Minibinder variants against the mouse NOD1 CARD

The target is the CARD domain of mouse nucleotide-binding oligomerization domain-containing protein 1 (NOD1).

Target sequence: GCHSHIKLLKINREHLVTNIRNTQCLVDNLLENGYFSAEDAEIVCACPTKPDKVRKILDLVQSKGEEVSEFFLYVLQQLEDAYVDLRLWLSEI

Starting binder sequence: NEIERIIAKITFLTALIEEDQELIPRLQREIEEVEEAARRYGRSSSGEARRERRRRHRRLVARLAFAQNMLRQALLFLPELLAELAAAL

Folding the sequences together gives this model.
Amino acid sequence: GCHSHIKLLKINREHLVTNIRNTQCLVDNLLENGYFSAEDAEIVCACPTKPDKVRKILDLVQSKGEEVSEFFLYVLQQLEDAYVDLRLWLSEI
Amino acid sequence: NEIERIIAKITFLTALIEEDQELIPRLQREIEEVEEAARRYGRSSSGEARRERRRRHRRLVARLAFAQNMLRQALLFLPELLAELAAAL
């Protein structure tokens, strides 16, 4: 609908890359809930820097669809104290 | 023009508010149903069934938390946009 979770992640990409601190906890949560495979976790682990790991996580989450993207946004809120800014979403109108 | 953009944003936020106001009580009811089922049948279920119920519960809680935050933000921003529209008229 009008508040697509994938679109929210795309709009907030640079904010998230800058502000996410702990990628391992995010990957662990996605694994535990059946949204990431062991291969997905290995792909993220292979990235050389934290910003690259975040970018890879965002790409994987978005490619898996709206449900995974919605869950990721929730986990991010709970673990990183980083929250999606609706003002950025409004800038796209 | 500027007025048309402000109106479009107001229209978007109004739709978001309406959607979330309908969704939130539905999610709350679904969560209550999952919690009641866990209380009523929890010990009689297999380990895998209990894990799947916990995953479903977490997914419902995530949907609710997201909807509540989007509603909160929209309710904060709508008066600002209405004031902006009034100033532009």

All structures and effects on binding described here are computed predictions, not measurements.

The predicted change in binding for Arg55Gln, in the binder's second helix, is a decrease. Arg55 rests against target Asn33, and with the shorter, neutral glutamine the binder cannot be placed reliably, so there are no new contacts to explain the loss. The starting design remains the best so far.

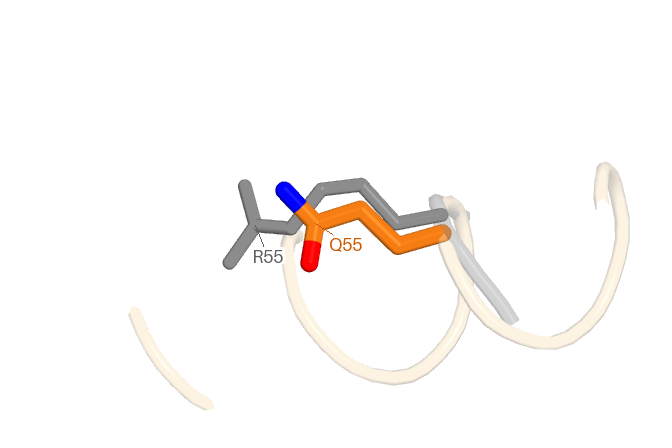
Arg55Gln, with the old binder laid onto the new pose, the old side chain gray and the new one orange; target residues, blue in close-ups, are too distant to be drawn. The close-ups each come from a single predicted structure, whose polar contacts are dashed; the text counts only contacts that most of the models share.

Following Asp20Leu, in the first helix, predicted binding to the target is reduced. Asp20 only grazes target His3, yet replacing its charge with a hydrophobic group leaves the binder's position uncertain. That faint contact does not account for the result, and aspartate stays.

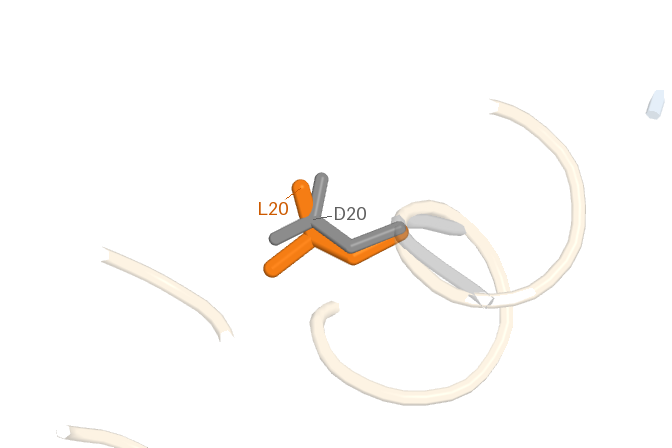
Asp20Leu, with the old binder overlaid on the new pose and no target residue near enough to draw.

Here Ala74Leu, in the second helix, lowers predicted binding. The binder's Ala74 lies just within reach of target Leu86, and the leucine variant gives no dependable complex. There may be too little room for a larger side chain, and the starting design is kept.

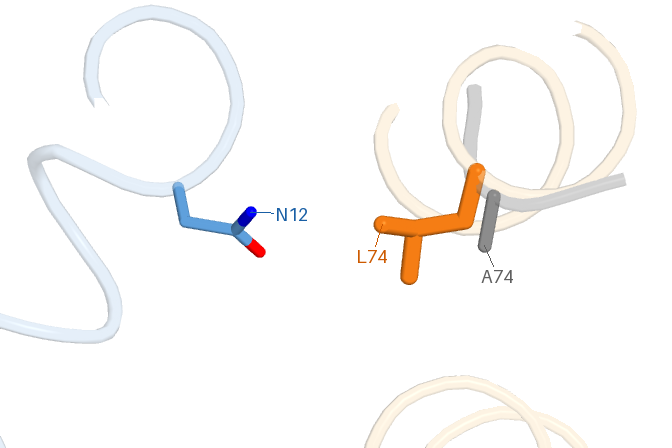
Ala74Leu and target Asn12, with the old binder laid onto the new pose.

For Ala15Glu + Arg55Gln + Leu76Glu, the predicted change in binding is an increase. Binder position 15, in the first helix, lies against target Cys2 before and after. Gln55 exchanges the arginine's packing against target Asn33 for a hydrogen bond to the backbone of target Glu32. Binder position 76 has no lasting target contact as either residue, and glutamate may simply suit an exposed site better than leucine. Since Arg55Gln alone is unfavorable, its setting seems to matter, but no single substitution can be credited. All three carry forward into the best design so far.

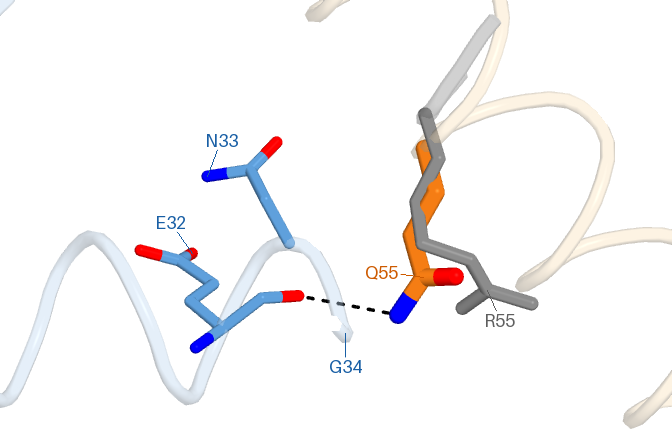
Arg55Gln beside target Glu32, Asn33 and Gly34.

Following Phe66Tyr, in the second helix, predicted binding is essentially unaltered. Both rings sit against target His5, Leu73 and Tyr74. The tyrosine adds a hydrogen bond to that histidine and touches target Glu70, but loses target Val84. These changes may offset one another, and phenylalanine is retained.

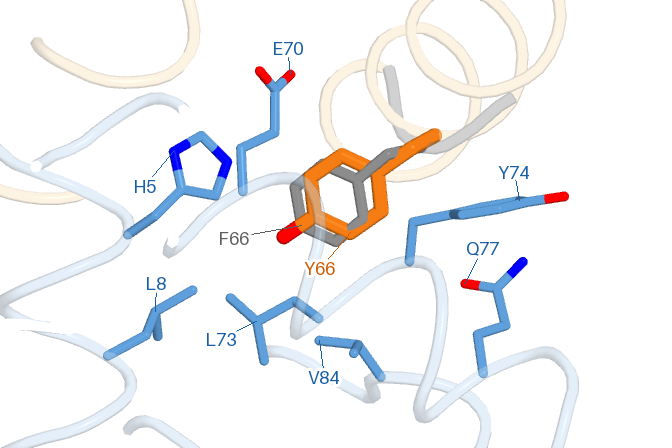
Phe66Tyr among target His5, Glu70, Leu73, Tyr74 and Val84.

Here Leu13Val, in the first helix, raises predicted binding. Leu13 presses against target Leu86 and Leu90, whereas the shorter valine only brushes them, and binder Arg5 gains a contact with target Ile93. Less bulk at this spot may let the helix settle more comfortably. Val13 joins the best design so far.

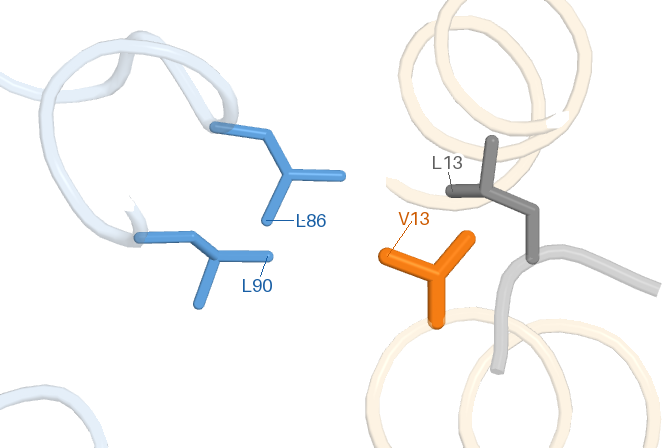
Leu13Val with target Leu86 and Leu90.

The predicted change for Arg5Tyr, near the start of the first helix, is a large decrease in binding. Tyrosine keeps the arginine's contact with target Ile93 and adds a hydrogen bond to its backbone. Although other contacts also appear, binder Lys9 loses target Ile93, binder Ala65 loses target Tyr74, and binder Asn69 loses a hydrogen bond to target Gln77. Accommodating the ring may shift the wider interface, and Arg5 stays.

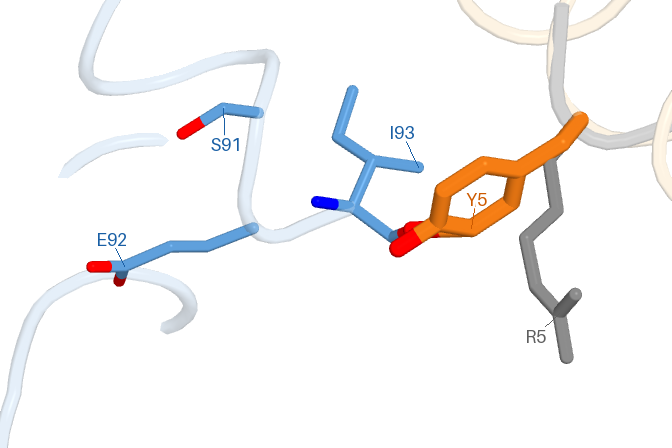
Arg5Tyr near target Ser91, Glu92 and Ile93.

Following Phe12Asn, predicted binding is sharply reduced. From the first helix, Phe12 reaches target His3, Leu8 and Leu90, while the asparagine variant has no reliable placement. A small polar amide probably cannot replace an aromatic ring against those leucines. Phe12 is kept.

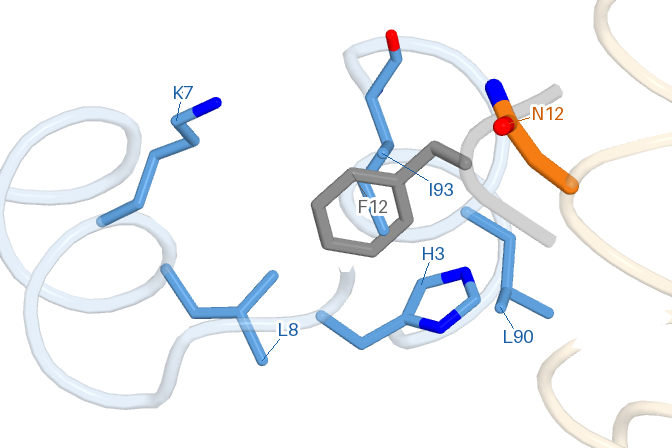
Phe12Asn with target His3, Lys7, Leu8, Leu90 and Ile93.

Here Leu16Phe + Phe66Leu + Phe77Leu lowers predicted binding. In the first helix, position 16 trades target Leu86 for target Ser4, His5 and Leu8. In the second, Leu66 holds target Glu70, Leu73 and Tyr74 but loses His5 and Val84, and Leu77 holds target Arg87 but loses Leu86 and Leu90. Thinner coverage of the target's hydrophobic surface is a plausible cause, though the three effects cannot be separated. None is carried forward.

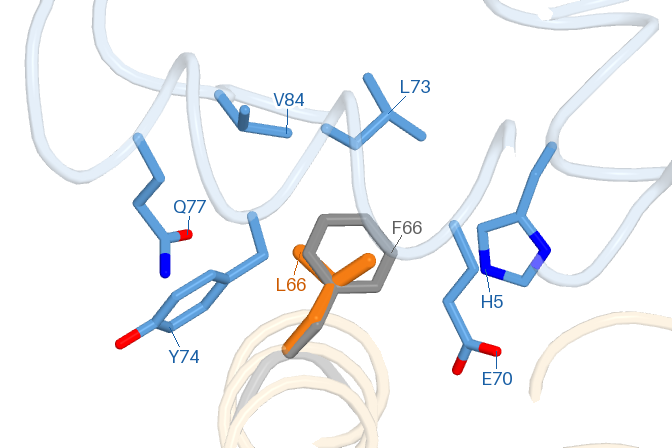
Phe66Leu among target His5, Glu70, Leu73, Tyr74 and Val84.

For Arg59Glu, in the second helix, the predicted change in binding is negligible. Arg59 hydrogen-bonds to the backbone of target Asn33 and lies against target Tyr35, while glutamate only skims target Asn33 and Tyr74. Binder Phe12 meanwhile gains target Ser4, Lys7 and Ile11, which may compensate. The best design so far keeps Arg59.

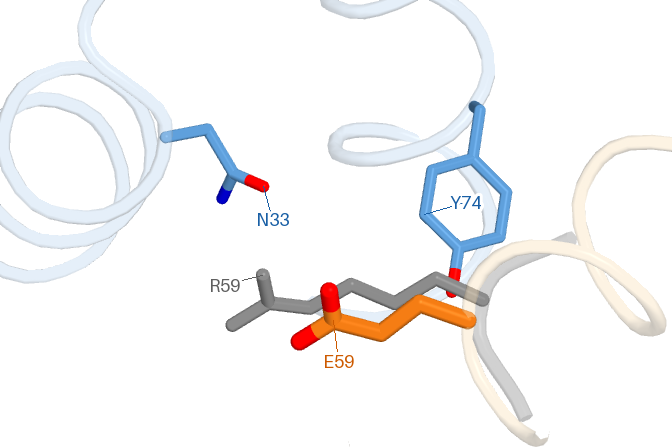
Arg59Glu with target Asn33 and Tyr74, the old binder overlaid on the new pose.

Following Lys9Tyr + Leu16Gln + Phe66Lys, predicted binding is greatly reduced. Beforehand, binder Lys9 touches target Ile93, binder Leu16 touches target Leu86, and binder Phe66 covers the patch around target Leu73 and Tyr74. Afterward, the complex is too uncertain to read. Putting polar or charged groups at two hydrophobic contacts could be responsible, but no substitution is isolated, and all are dropped.

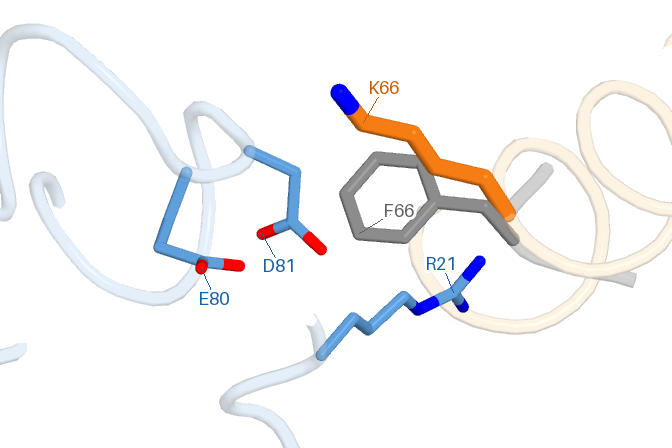
Phe66Lys with target Arg21, Glu80 and Asp81, the old binder laid onto the new pose.

Here Lys9Trp + Met70Phe + Glu80Tyr lowers predicted binding by a wide margin. The original binder residues contact target Ile93, Leu86 and Arg87 respectively, the last through a salt bridge. With three aromatic replacements, no trustworthy arrangement emerges. Crowding and loss of the charge pair are both possible reasons, and the set is discarded.

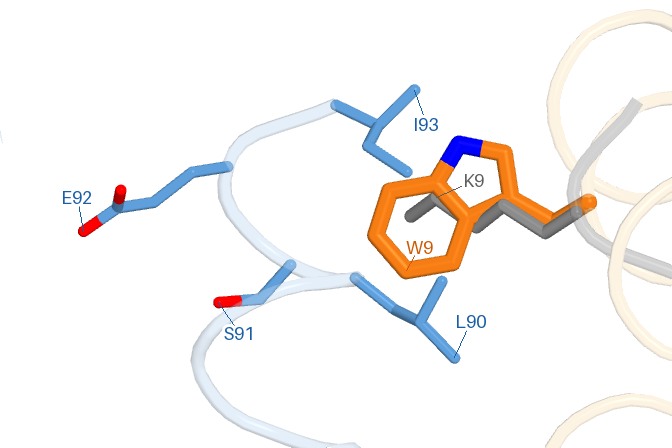
Lys9Trp near target Leu90, Ser91, Glu92 and Ile93.

The predicted change in binding for Ala65Glu, in the second helix, is an increase. Alanine already touches target Tyr74, and glutamate preserves that packing while adding a hydrogen bond to it. A carboxylate is a good partner for a tyrosine hydroxyl, which may help in this design, although binder Phe12 also gains a contact with target Lys7. Glu65 enters the best design so far.

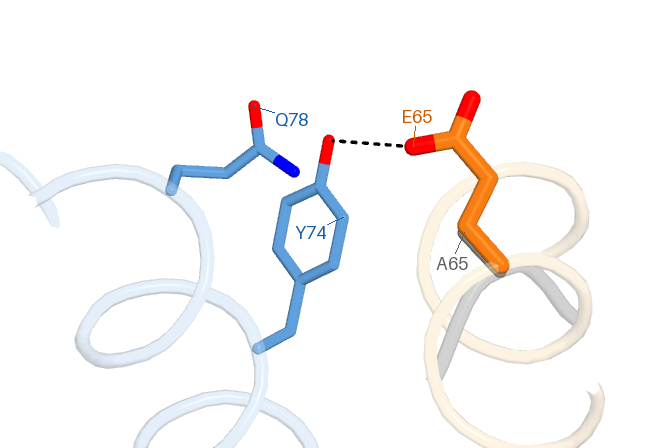
Ala65Glu beside target Tyr74 and Gln78.

Following Leu16Trp, predicted binding is reduced. Tryptophan gives up the leucine's contact with target Leu86, lies against target His3, His5 and Leu8, and hydrogen-bonds to the first of these. Nearby binder residues gain contacts too, but binder Lys9 loses target Leu90 and Ile93, and binder Phe12 loses target Lys7. The large ring may draw the first helix toward the target's N-terminus at the expense of more useful packing. Leu16 stays.

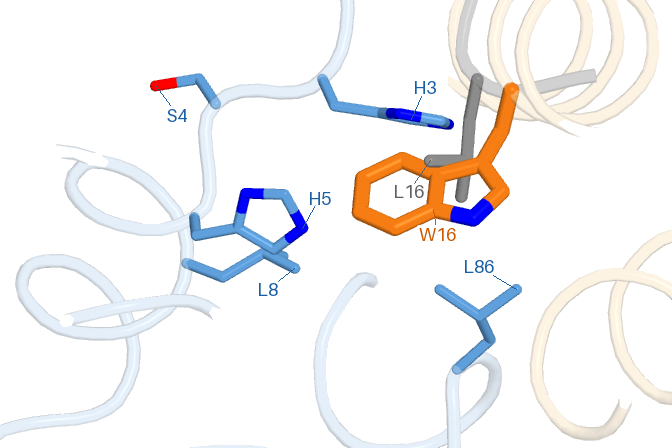
Leu16Trp with target His3, Ser4, His5, Leu8 and Leu86.

Here Asn69Ile, in the second helix, raises predicted binding. Isoleucine remains against target Gln77 without the asparagine's hydrogen bond. Elsewhere, binder Arg63 gains a salt bridge with target Glu67 and binder Arg59 settles against target Asn33, while binder Phe66 loses target His5. Isoleucine generally suits a helix better than asparagine, so the benefit may come from how this helix sits. Ile69 is carried forward.

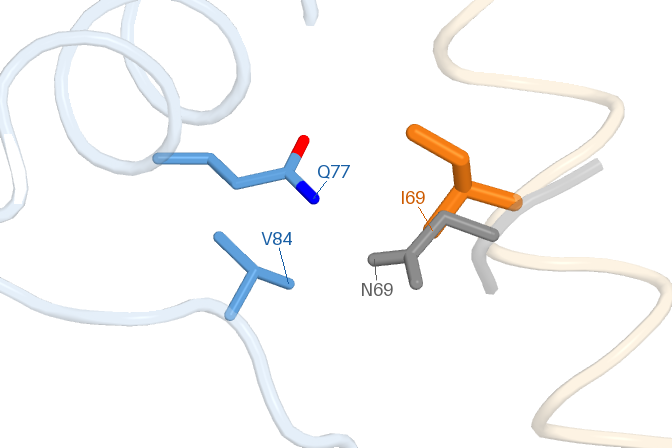
Asn69Ile with target Gln77 and Val84.

For the reversal Glu65Ala, there is about no predicted change in binding. Alanine still touches target Tyr74 but cannot make the side-chain hydrogen bond, and binder Glu15 picks up contacts with target Gly1. The bond to the tyrosine thus appears dispensable in the design containing Ile69. The best design so far keeps Glu65.

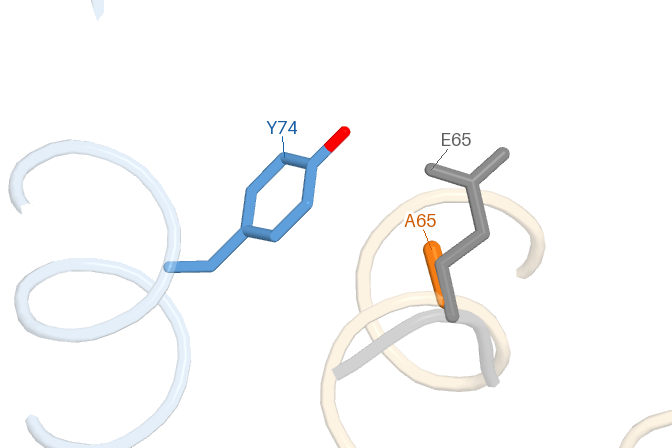
Glu65Ala beside target Tyr74.

Following Glu19Ile, in the first helix, predicted binding is much the same. A hydrogen bond to target Ser4 gives way to packing against target Gly1, which binder Glu15 also reaches. This end of the target seems to accept either kind of contact, and Glu19 is retained.

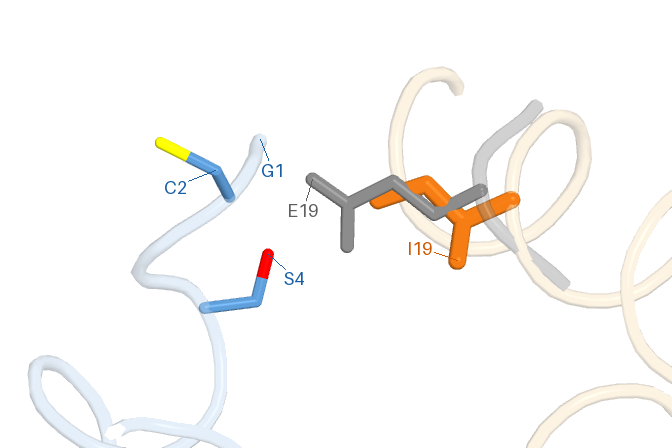
Glu19Ile near target Gly1, Cys2 and Ser4.

Here Leu23Lys, further along the first helix, raises predicted binding. Leucine scarcely reaches target Glu70, whereas lysine forms a salt bridge with it, and no other contacts change. A long, positive side chain facing this acidic residue is the likely source of the gain. Lys23 becomes part of the best design so far.

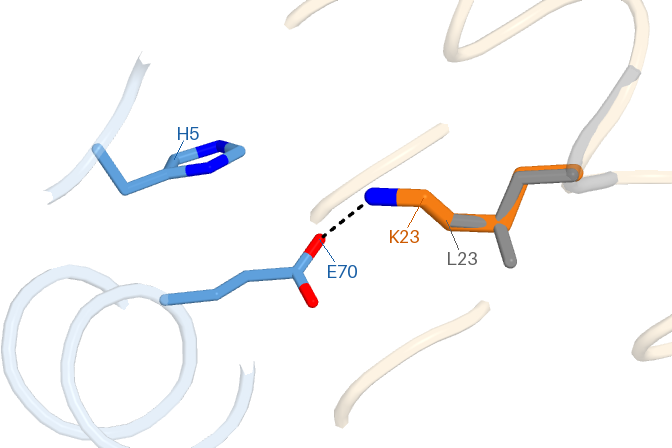
Leu23Lys with target His5 and Glu70.

The predicted change in binding for the reversal Ile69Asn is a slight decrease. Isoleucine now makes only a glancing contact with target Gln77, and asparagine restores the hydrogen bond, with further contacts appearing at target Gly1 and Glu32. These gains do not explain the decline, but its direction agrees with the earlier comparison at this position. Ile69 stays.

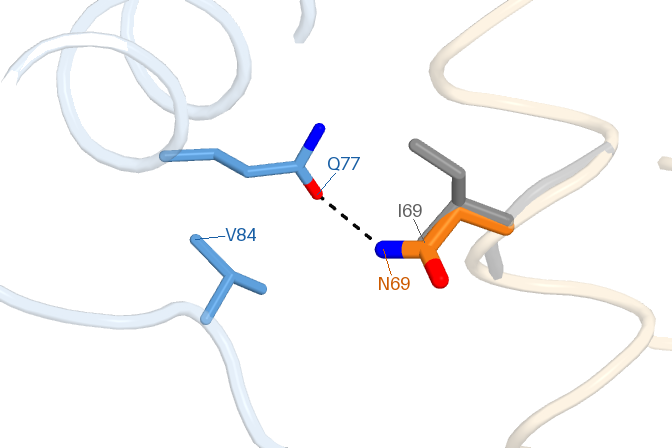
Ile69Asn with target Gln77 and Val84.

The best design overall carries Leu13Val + Ala15Glu + Leu23Lys + Arg55Gln + Ala65Glu + Asn69Ile + Leu76Glu. Its predicted binding is far better than that of the start, and its interface is modelled with confidence.

Final binder sequence: NEIERIIAKITFVTELIEEDQEKIPRLQREIEEVEEAARRYGRSSSGEARRERRQRHRRLVARLEFAQIMLRQALEFLPELLAELAAAL

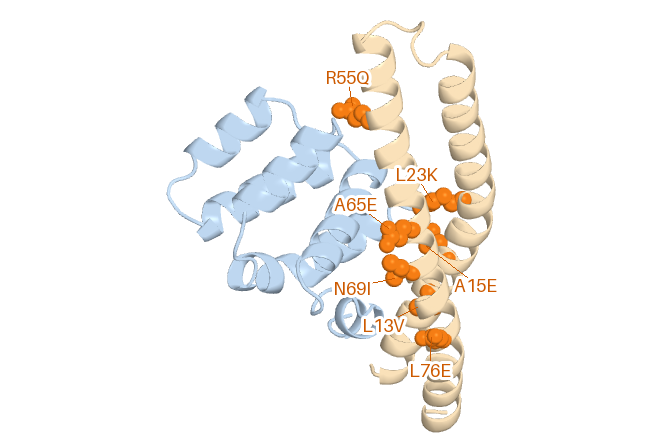
The whole final complex, with the target pale blue, the binder pale orange and the side chains that differ from the start as orange spheres.

The predictions favor a binder whose two helices cover the target's hydrophobic surface with well-sized side chains. Binder Phe12 lies against target Leu8 and Leu90, binder Leu16 against target Leu86, and binder Phe77 against target Arg87 and Leu90. Binder position 66 covers target Leu73 and Tyr74 and does about equally well as phenylalanine or tyrosine. The case for Phe12 and Leu16 rests on single substitutions, while that for rings at 66 and 77 rests on combined ones. Beside these binder residues, smaller side chains are favored over leucine: valine at 13 and alanine at 74.

Around that core, the predictions favor lysine at binder position 23, facing target Glu70, and isoleucine over asparagine at 69. The best design also pairs binder Arg63 with target Glu67 and Glu70, and binder Glu80 with target Arg87. Binder Gln55, Arg58 and Arg59 hydrogen-bond to the target backbone at Glu32 and Asn33, and binder Gln73 does so at Val84 and Leu86, though the separate value of most of these contacts is untested. Binder positions 19, 59 and 65 can tolerate quite different side chains. The changes to avoid in the binder are a small polar residue at 12, tyrosine at 5, tryptophan at 16 and leucine at 20, and an added hydrogen bond alone is no reason to expect tighter binding.